# Designing a minibinder against a bacterial DUF5678 domain-containing protein

The target is a DUF5678 domain-containing protein from Bacteria.

Target sequence: MNPAIMRKFDDKKFMWDGKIYETEQEAKEVIQGYKTKNFETGMVEEEGKYLLYTRRVVTEVVVEGPPPV

Starting binder: HPPLTDAEKVARMQDLLDYYEEIENGFKYYKKRDKKKAKRIKKYYDKVARIMLAAAKSGKALSLRELNLAKSYLLKARKIVNN

Backbone model:
Amino acid sequence: MNPAIMRKFDDKKFMWDGKIYETEQEAKEVIQGYKTKNFETGMVEEEGKYLLYTRRVVTEVVVEGPPPV
Amino acid sequence: HPPLTDAEKVARMQDLLDYYEEIENGFKYYKKRDKKKAKRIKKYYDKVARIMLAAAKSGKALSLRELNLAKSYLLKARKIVNN
Repeated sequence: MNPAIMRKFDDKKFMWDGKIYETEQEAKEVIQGYKTKNFETGMVEEEGKYLLYTRRVVTEVVVEGPPPV
Repeated sequence: HPPLTDAEKVARMQDLLDYYEEIENGFKYYKKRDKKKAKRIKKYYDKVARIMLAAAKSGKALSLRELNLAKSYLLKARKIVNN
């Protein structure tokens, strides 16, 4: 198996996490870990195994002005 | 001047992936037409892939140093593609 290092999901570029998962359940557990670290993830099934592709997200911060002094 | 924000790091990473895709397409083009040039492109392509995979496996975004290094390799490969 020779996974692509980059894939597009929803017109965004994601990068392979470098690991091959044997089951969908194993991959889904890892996805939860990525979510807590502010990554979006995409999963691809290839040759009966699972690949995870990640993209770091930035939480937009909306500031309503400076705090009172 | 403040350090790079998370948004700036993400934008730089997306820019790197745009260059990476361009270099990959250039490699595929020259692989059929000029194997010596394709090998030169692939040297830089592989160096960038190593940097990106190391960061991905650690679960961390690329540092500014890693971003700059990867971009320098991609720009060198781009010169080969365009020359």

All structures and binding outcomes here are predicted from models of the target and binder together, not measured.

## The binder's first two helices

Step 1 changes binder leucine 17 to aspartate and glutamate 21 to glutamine, both in helix 1, and is predicted to be harmful. Neither the start nor the variant docks in a reliable position, so contacts cannot explain this. The starting binder remains the parent sequence, the best design so far and the basis for the next step.

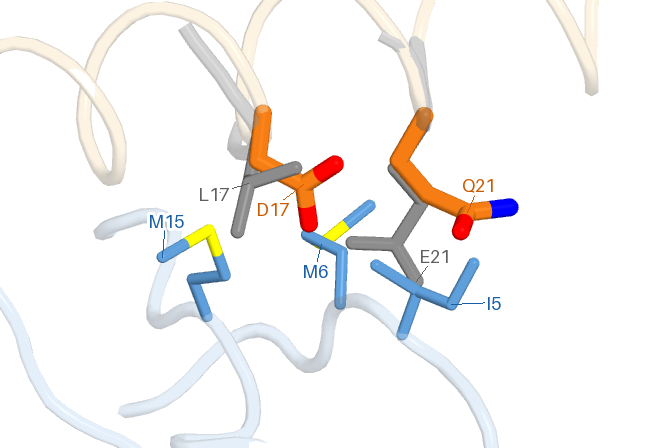
Leucine 17 to aspartate and glutamate 21 to glutamine, with the parent overlaid on the new pose, old side chains in gray, new ones in orange, and target Ile5, Met6 and Met15 in blue. In every panel, a dashed line is a polar contact in that particular model; a bond that most other predictions lack is treated as absent in the text.

Step 2, leucine 53 to histidine in helix 2, is predicted to destabilize the complex. The side chain becomes more polar, but the binder's placement is still uncertain, and leucine stays.

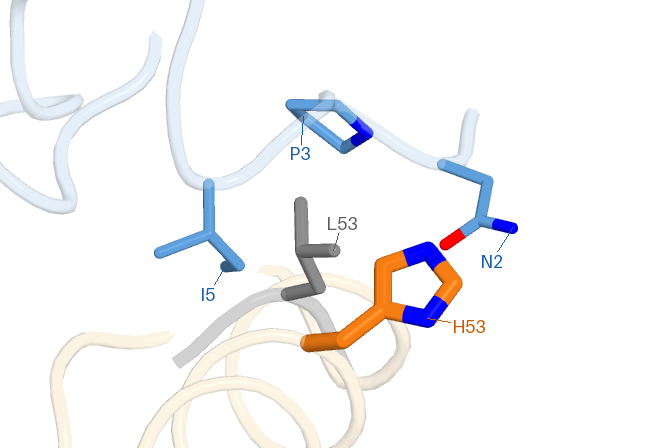
Leucine 53 to histidine near target Asn2, Pro3 and Ile5, with the parent overlaid on the new pose.

In step 3, aspartate 18 to phenylalanine and glutamate 21 to glutamine, the modelled interface deteriorates. Removing these negative charges from helix 1 yields no dependable binding mode, and both replacements are dropped.

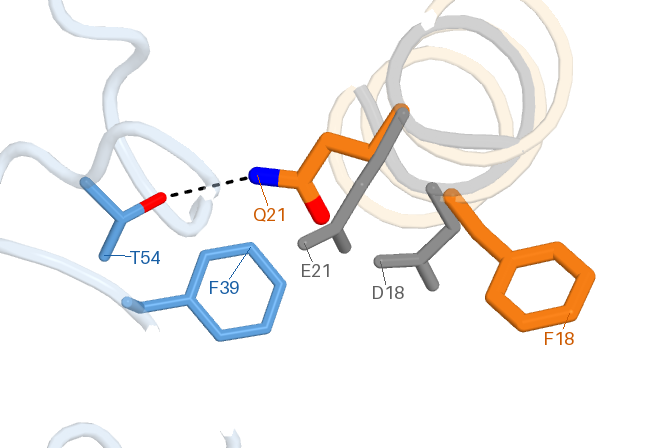
Aspartate 18 to phenylalanine and glutamate 21 to glutamine near target Phe39 and Thr54, with the parent overlaid on the new pose.

Step 4 combines valine 10 to glutamine, glutamine 14 to tyrosine and methionine 52 to tyrosine, and is predicted to be harmful. Docking is too uncertain to suggest a cause, and the parent sequence stands.

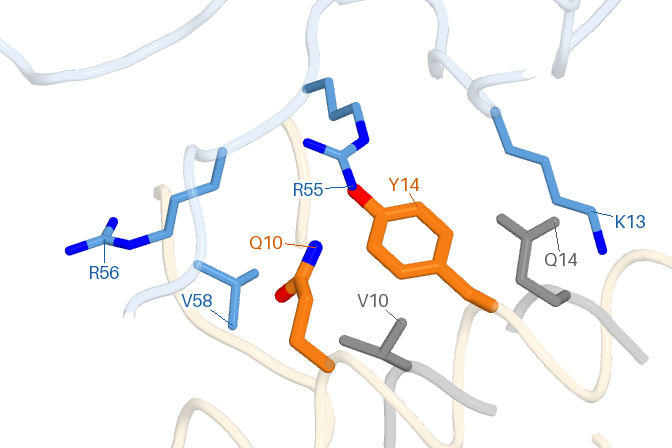
Glutamine 14 to tyrosine and valine 10 to glutamine beside target Lys13, Arg55, Arg56 and Val58.

## Along binder helix 1

Glutamine 14 to phenylalanine, step 5, is predicted to destabilize the complex. An aromatic ring displaces a hydrogen-bonding amide, with no trustworthy contacts to interpret. Glutamine is retained.

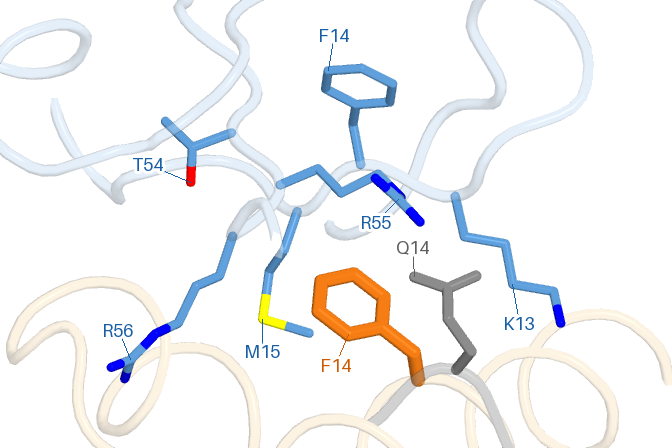
Glutamine 14 to phenylalanine among target Lys13, Phe14, Met15, Thr54, Arg55 and Arg56.

Step 6 changes alanine 7 to lysine, valine 10 to glutamine and glycine 26 to serine, and the modelled interface improves greatly. The binder now has a well-defined position. Its Lys7 rests against target Val58, while its Gln10 lies against target Arg56 and Val58 and hydrogen-bonds to the Arg56 backbone. Binder Ser26 makes no lasting contact, though it may steady the helix relative to glycine. No single replacement can take the credit, and Gln10 does not suffice alongside the tyrosines of step 4. All three enter the parent sequence.

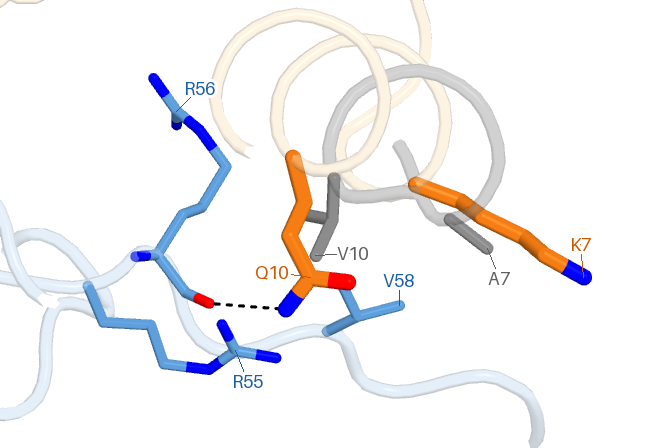
Valine 10 to glutamine and alanine 7 to lysine beside target Arg55, Arg56 and Val58.

Step 7, lysine 9 to arginine, tyrosine 20 to tryptophan and glutamate 21 to glutamine, is predicted to be very harmful. In the parent, Lys9 touches target Arg56, Tyr20 meets target Ile5 and Met6, and Glu21 forms salt bridges with target Lys8 and Lys13. The variant no longer docks reliably, perhaps through lost charge pairing or added bulk, and is discarded.

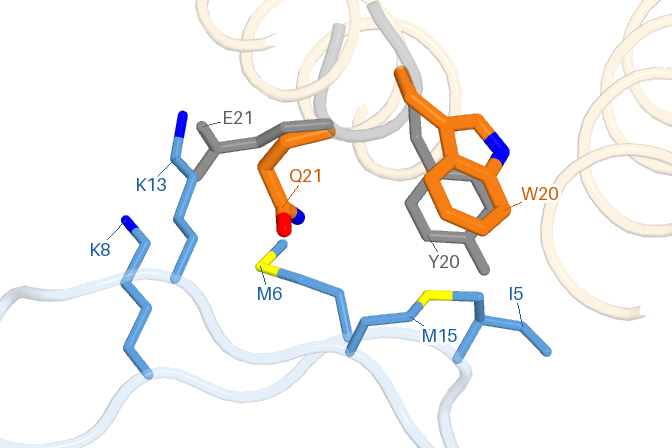
Glutamate 21 to glutamine and tyrosine 20 to tryptophan, overlaid on the parent's pose, with target Ile5, Met6, Lys8, Lys13 and Met15.

With glutamine 10 to phenylalanine and leucine 17 to arginine, step 8 is predicted to destabilize the complex severely. Phenylalanine cannot reproduce the hydrogen bond to the target backbone, and arginine puts a positive charge where leucine nestles against target Met6 and the already positive Lys13. Either could explain why docking becomes uncertain. Neither is kept.

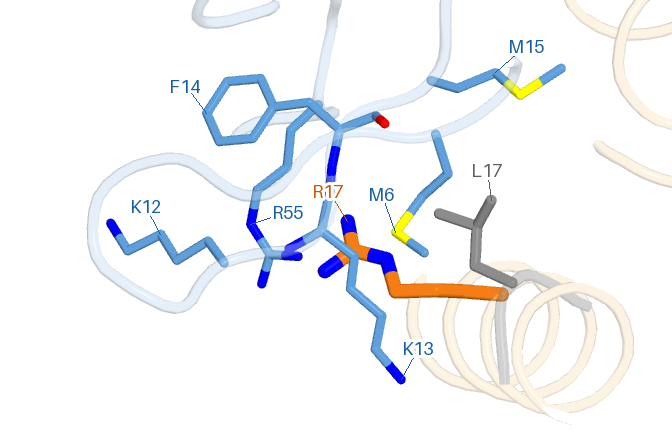
Leucine 17 to arginine, overlaid on the parent's pose, with target Met6, Lys12, Lys13, Phe14, Met15 and Arg55.

Step 9 changes glutamine 10 to aspartate and glutamine 14 to aspartate, and the modelled interface deteriorates sharply. Binder Asp10 still touches target Arg56 and Val58 but lacks the backbone hydrogen bond. Binder Asp14 gives up glutamine's hydrogen bonds to target Arg55 and the Lys13 backbone for a salt bridge with that lysine, while binder Glu21 loses its own bridge to it. Binder Lys9 also leaves target Arg56. Even on this basic surface, the longer amides appear more useful than short acids, and both glutamines stay.

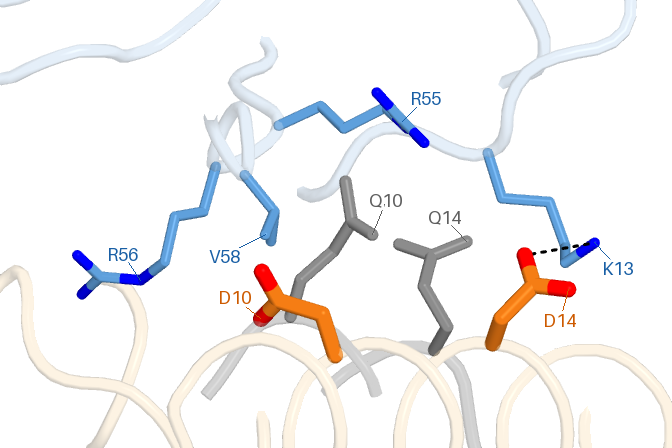
Glutamines 10 and 14 to aspartate beside target Lys13, Arg55, Arg56 and Val58.

## Binder helix 3 and the interface rim

Step 10, leucine 74 to tyrosine in helix 3, is predicted to be helpful. Neither side chain holds a contact with the target, although binder Ala56 now reaches target Asp17. The effect may be indirect, through how the helices settle together. Tyr74 joins the parent sequence.

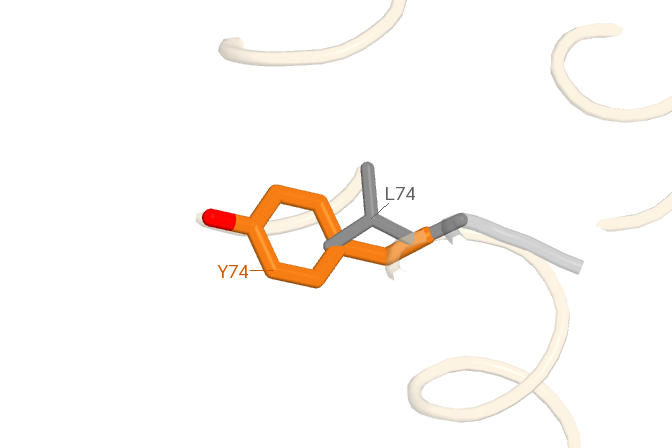
Leucine 74 to tyrosine, with no target residue close enough to draw.

Step 11 brings lysine 7 to arginine, tyrosine 20 to phenylalanine and alanine 56 to arginine, and is predicted to be harmless but of no clear benefit. Binder Arg7 trades contact with target Val58 for a salt bridge to target Glu60, and binder Phe20 meets target Ile5 as well as Met6. The binder's new Arg56 keeps the contact with target Asp17, adds target Met15 and hydrogen-bonds to target Thr54. The extra contacts bring no net gain, so the parent sequence is unchanged.

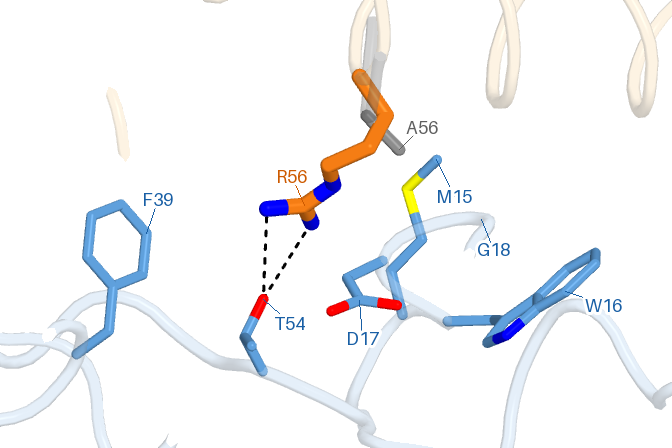
Alanine 56 to arginine among target Met15, Trp16, Asp17, Gly18, Phe39 and Thr54.

## Around target Arg56 and Val58

Methionine 13 to glutamate and glutamate 24 to glycine, step 12, are together predicted to stabilize the complex. Where methionine leans on target Met15, binder Glu13 lies against target Arg56 and forms a salt bridge with it. Binder Leu17 also gains target Phe14, while position 24 has no persistent contact before or after. The charge pair is a plausible cause, though not tested alone. Both replacements are carried forward.

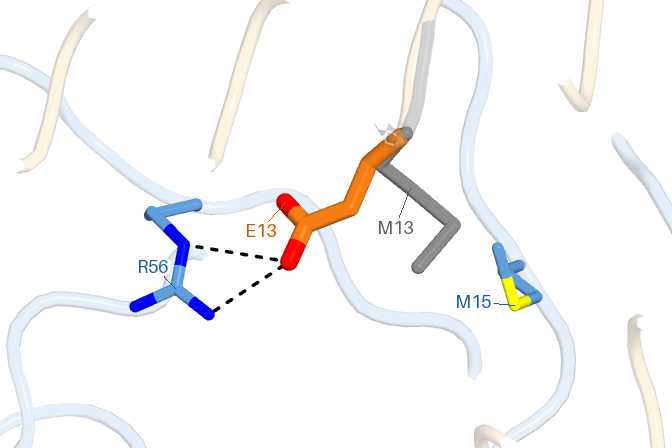
Methionine 13 to glutamate with target Met15 and Arg56.

Step 13 tries lysine 7 to arginine alone, and the modelled interface is about as good as before. Arginine keeps the contact with target Val58 and adds a salt bridge to target Glu60, which may be too exposed to water to contribute much. Lys7 stays.

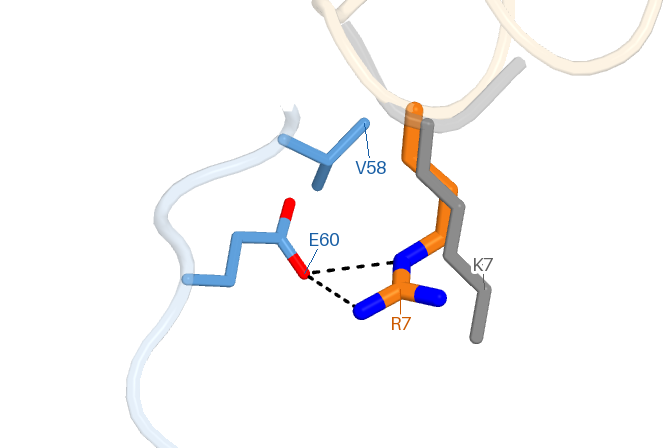
Lysine 7 to arginine with target Val58 and Glu60.

Step 14, glutamine 10 to serine, leucine 16 to histidine and alanine 61 to leucine, is predicted to be very harmful. Binder Ser10 retains target Val58 but seems too short to reach target Arg56 and its backbone. Binder His16 loses leucine's faint contact with target Met15, and binder Leu17 parts from target Phe14 and Met15. Binder loop position 61 only grazes target Arg56 either way. The losses cannot be weighed separately, and nothing is kept.

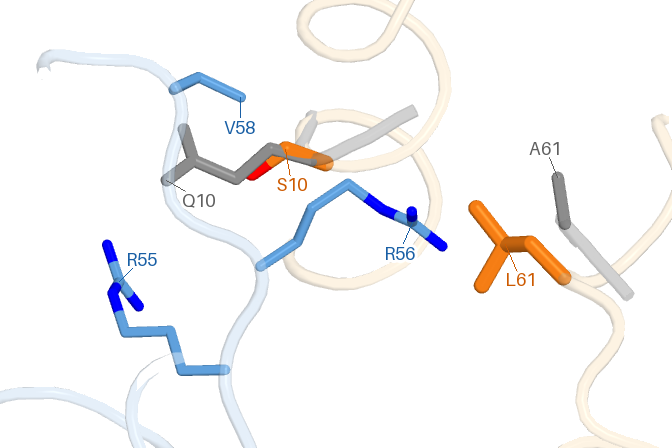
Glutamine 10 to serine and alanine 61 to leucine beside target Arg55, Arg56 and Val58.

In step 15, lysine 9 to glutamine, leucine 53 to isoleucine and alanine 56 to tyrosine, the modelled interface deteriorates greatly. Binder Gln9 turns a close approach of like charges into a hydrogen bond with target Arg56, which looks favorable. However, binder position 53 shifts from target Trp16 to Ile5, and although Tyr56 still touches target Asp17, binder Leu17 and Lys57 lose target Phe14 and Gly18, respectively. Altered side-chain shapes on helix 2 may disturb the fit. The parent sequence stands.

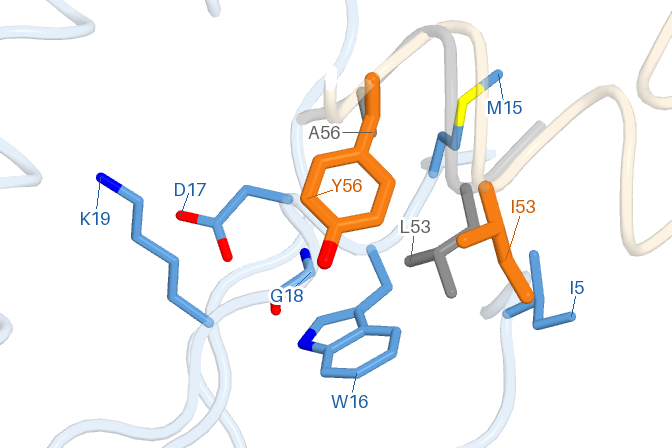
Alanine 56 to tyrosine and leucine 53 to isoleucine among target Ile5, Met15, Trp16, Asp17, Gly18 and Lys19.

## Binder position 13 and its surroundings

Step 16 changes glutamate 13 to lysine and glutamine 14 to alanine, and is predicted to destabilize the complex severely. Lysine reverses the charge facing target Arg56, while alanine cannot make glutamine's hydrogen bonds to target Arg55 and the Lys13 backbone. Either may explain why the binder loses its defined position, and both are dropped.

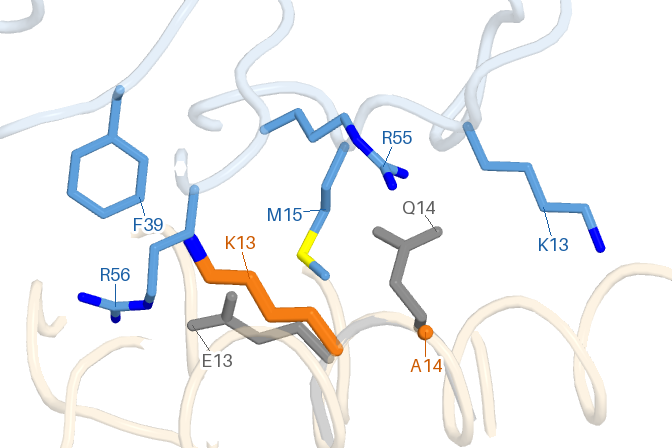
Glutamate 13 to lysine and glutamine 14 to alanine, overlaid on the parent's pose, with target Lys13, Met15, Phe39, Arg55 and Arg56.

Step 17, glutamate 13 to glutamine, leucine 17 to glutamate and methionine 52 to valine, is predicted to be highly harmful. The binder docks differently, with none of the new residues steadily engaged. Gone are the salt bridge to target Arg56, leucine's contacts with target Met6, Lys13, Phe14 and Met15, and methionine's with target Ile5 and Met15. This largely nonpolar patch probably suits neither a charge nor a shorter side chain. The variant is set aside.

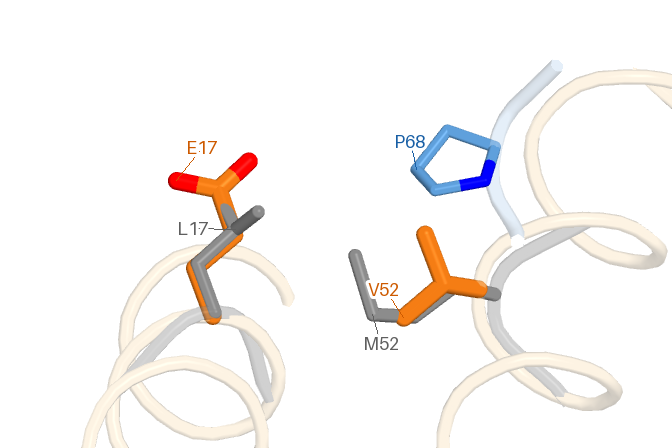
Leucine 17 to glutamate and methionine 52 to valine near target Pro68, with the parent overlaid on the new pose.

Step 18 combines lysine 7 to alanine, lysine 9 to arginine and glutamate 13 to methionine, and the modelled interface deteriorates sharply. The old residues contact target Val58 and Arg56, whereas the variant cannot be placed reliably. Earlier parents dock with Met13, so the lost salt bridge is unlikely to be the whole cause. Shortening position 7 or putting arginine beside target Arg56 may contribute. None is adopted.

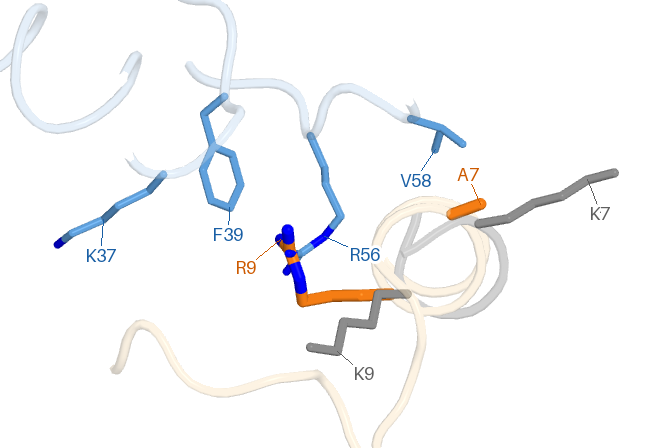
Lysine 9 to arginine and lysine 7 to alanine, overlaid on the parent's pose, with target Lys37, Phe39, Arg56 and Val58.

## The whole interface

The best design is the parent sequence from step 12, carrying Lys7, Gln10, Glu13, Gly24, Ser26 and Tyr74. Its interface is modelled with confidence, and it is predicted to form a far better complex than the start.

Final binder: HPPLTDKEKQAREQDLLDYYEEIGNSFKYYKKRDKKKAKRIKKYYDKVARIMLAAAKSGKALSLRELNLAKSYYLKARKIVNN

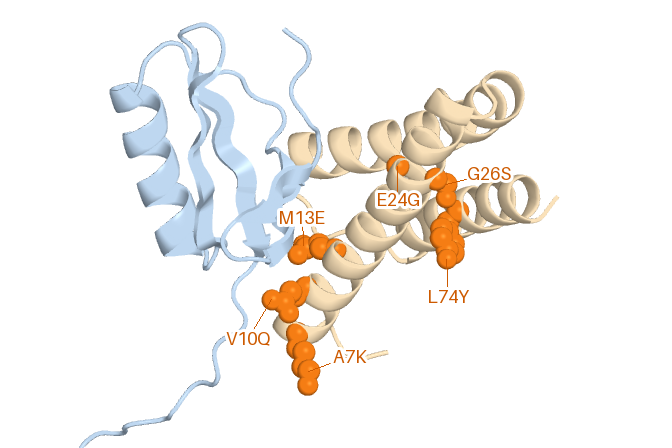
The final complex, with the target pale blue, the binder pale orange and side chains that differ from the start as orange spheres.

The predictions favor a binder whose helix 1 carries most of the interface. Its Gln10 and Gln14 supply amides that reach the target backbone at Arg56 and Lys13. Acidic side chains meet the target's positive charges: binder Glu13 pairs with target Arg56, Asp18 with target Lys13, and Glu21 with target Lys8 and Lys13. Binder position 7 accepts lysine or arginine against target Val58.

Hydrophobic side chains at binder Leu17, Tyr20 and Met52 cover the target patch of Ile5, Met6, Phe14 and Met15. Binder Leu53, Ala56 and Lys57 extend the contact over target Trp16, Asp17 and Gly18.

The predictions disfavor short side chains at binder positions 10 and 14, an aromatic ring at 14, a charge at 17, replacing Leu53, and removing the acids at 13 or 21. Most of these warnings come from combined replacements, so their individual weight remains uncertain.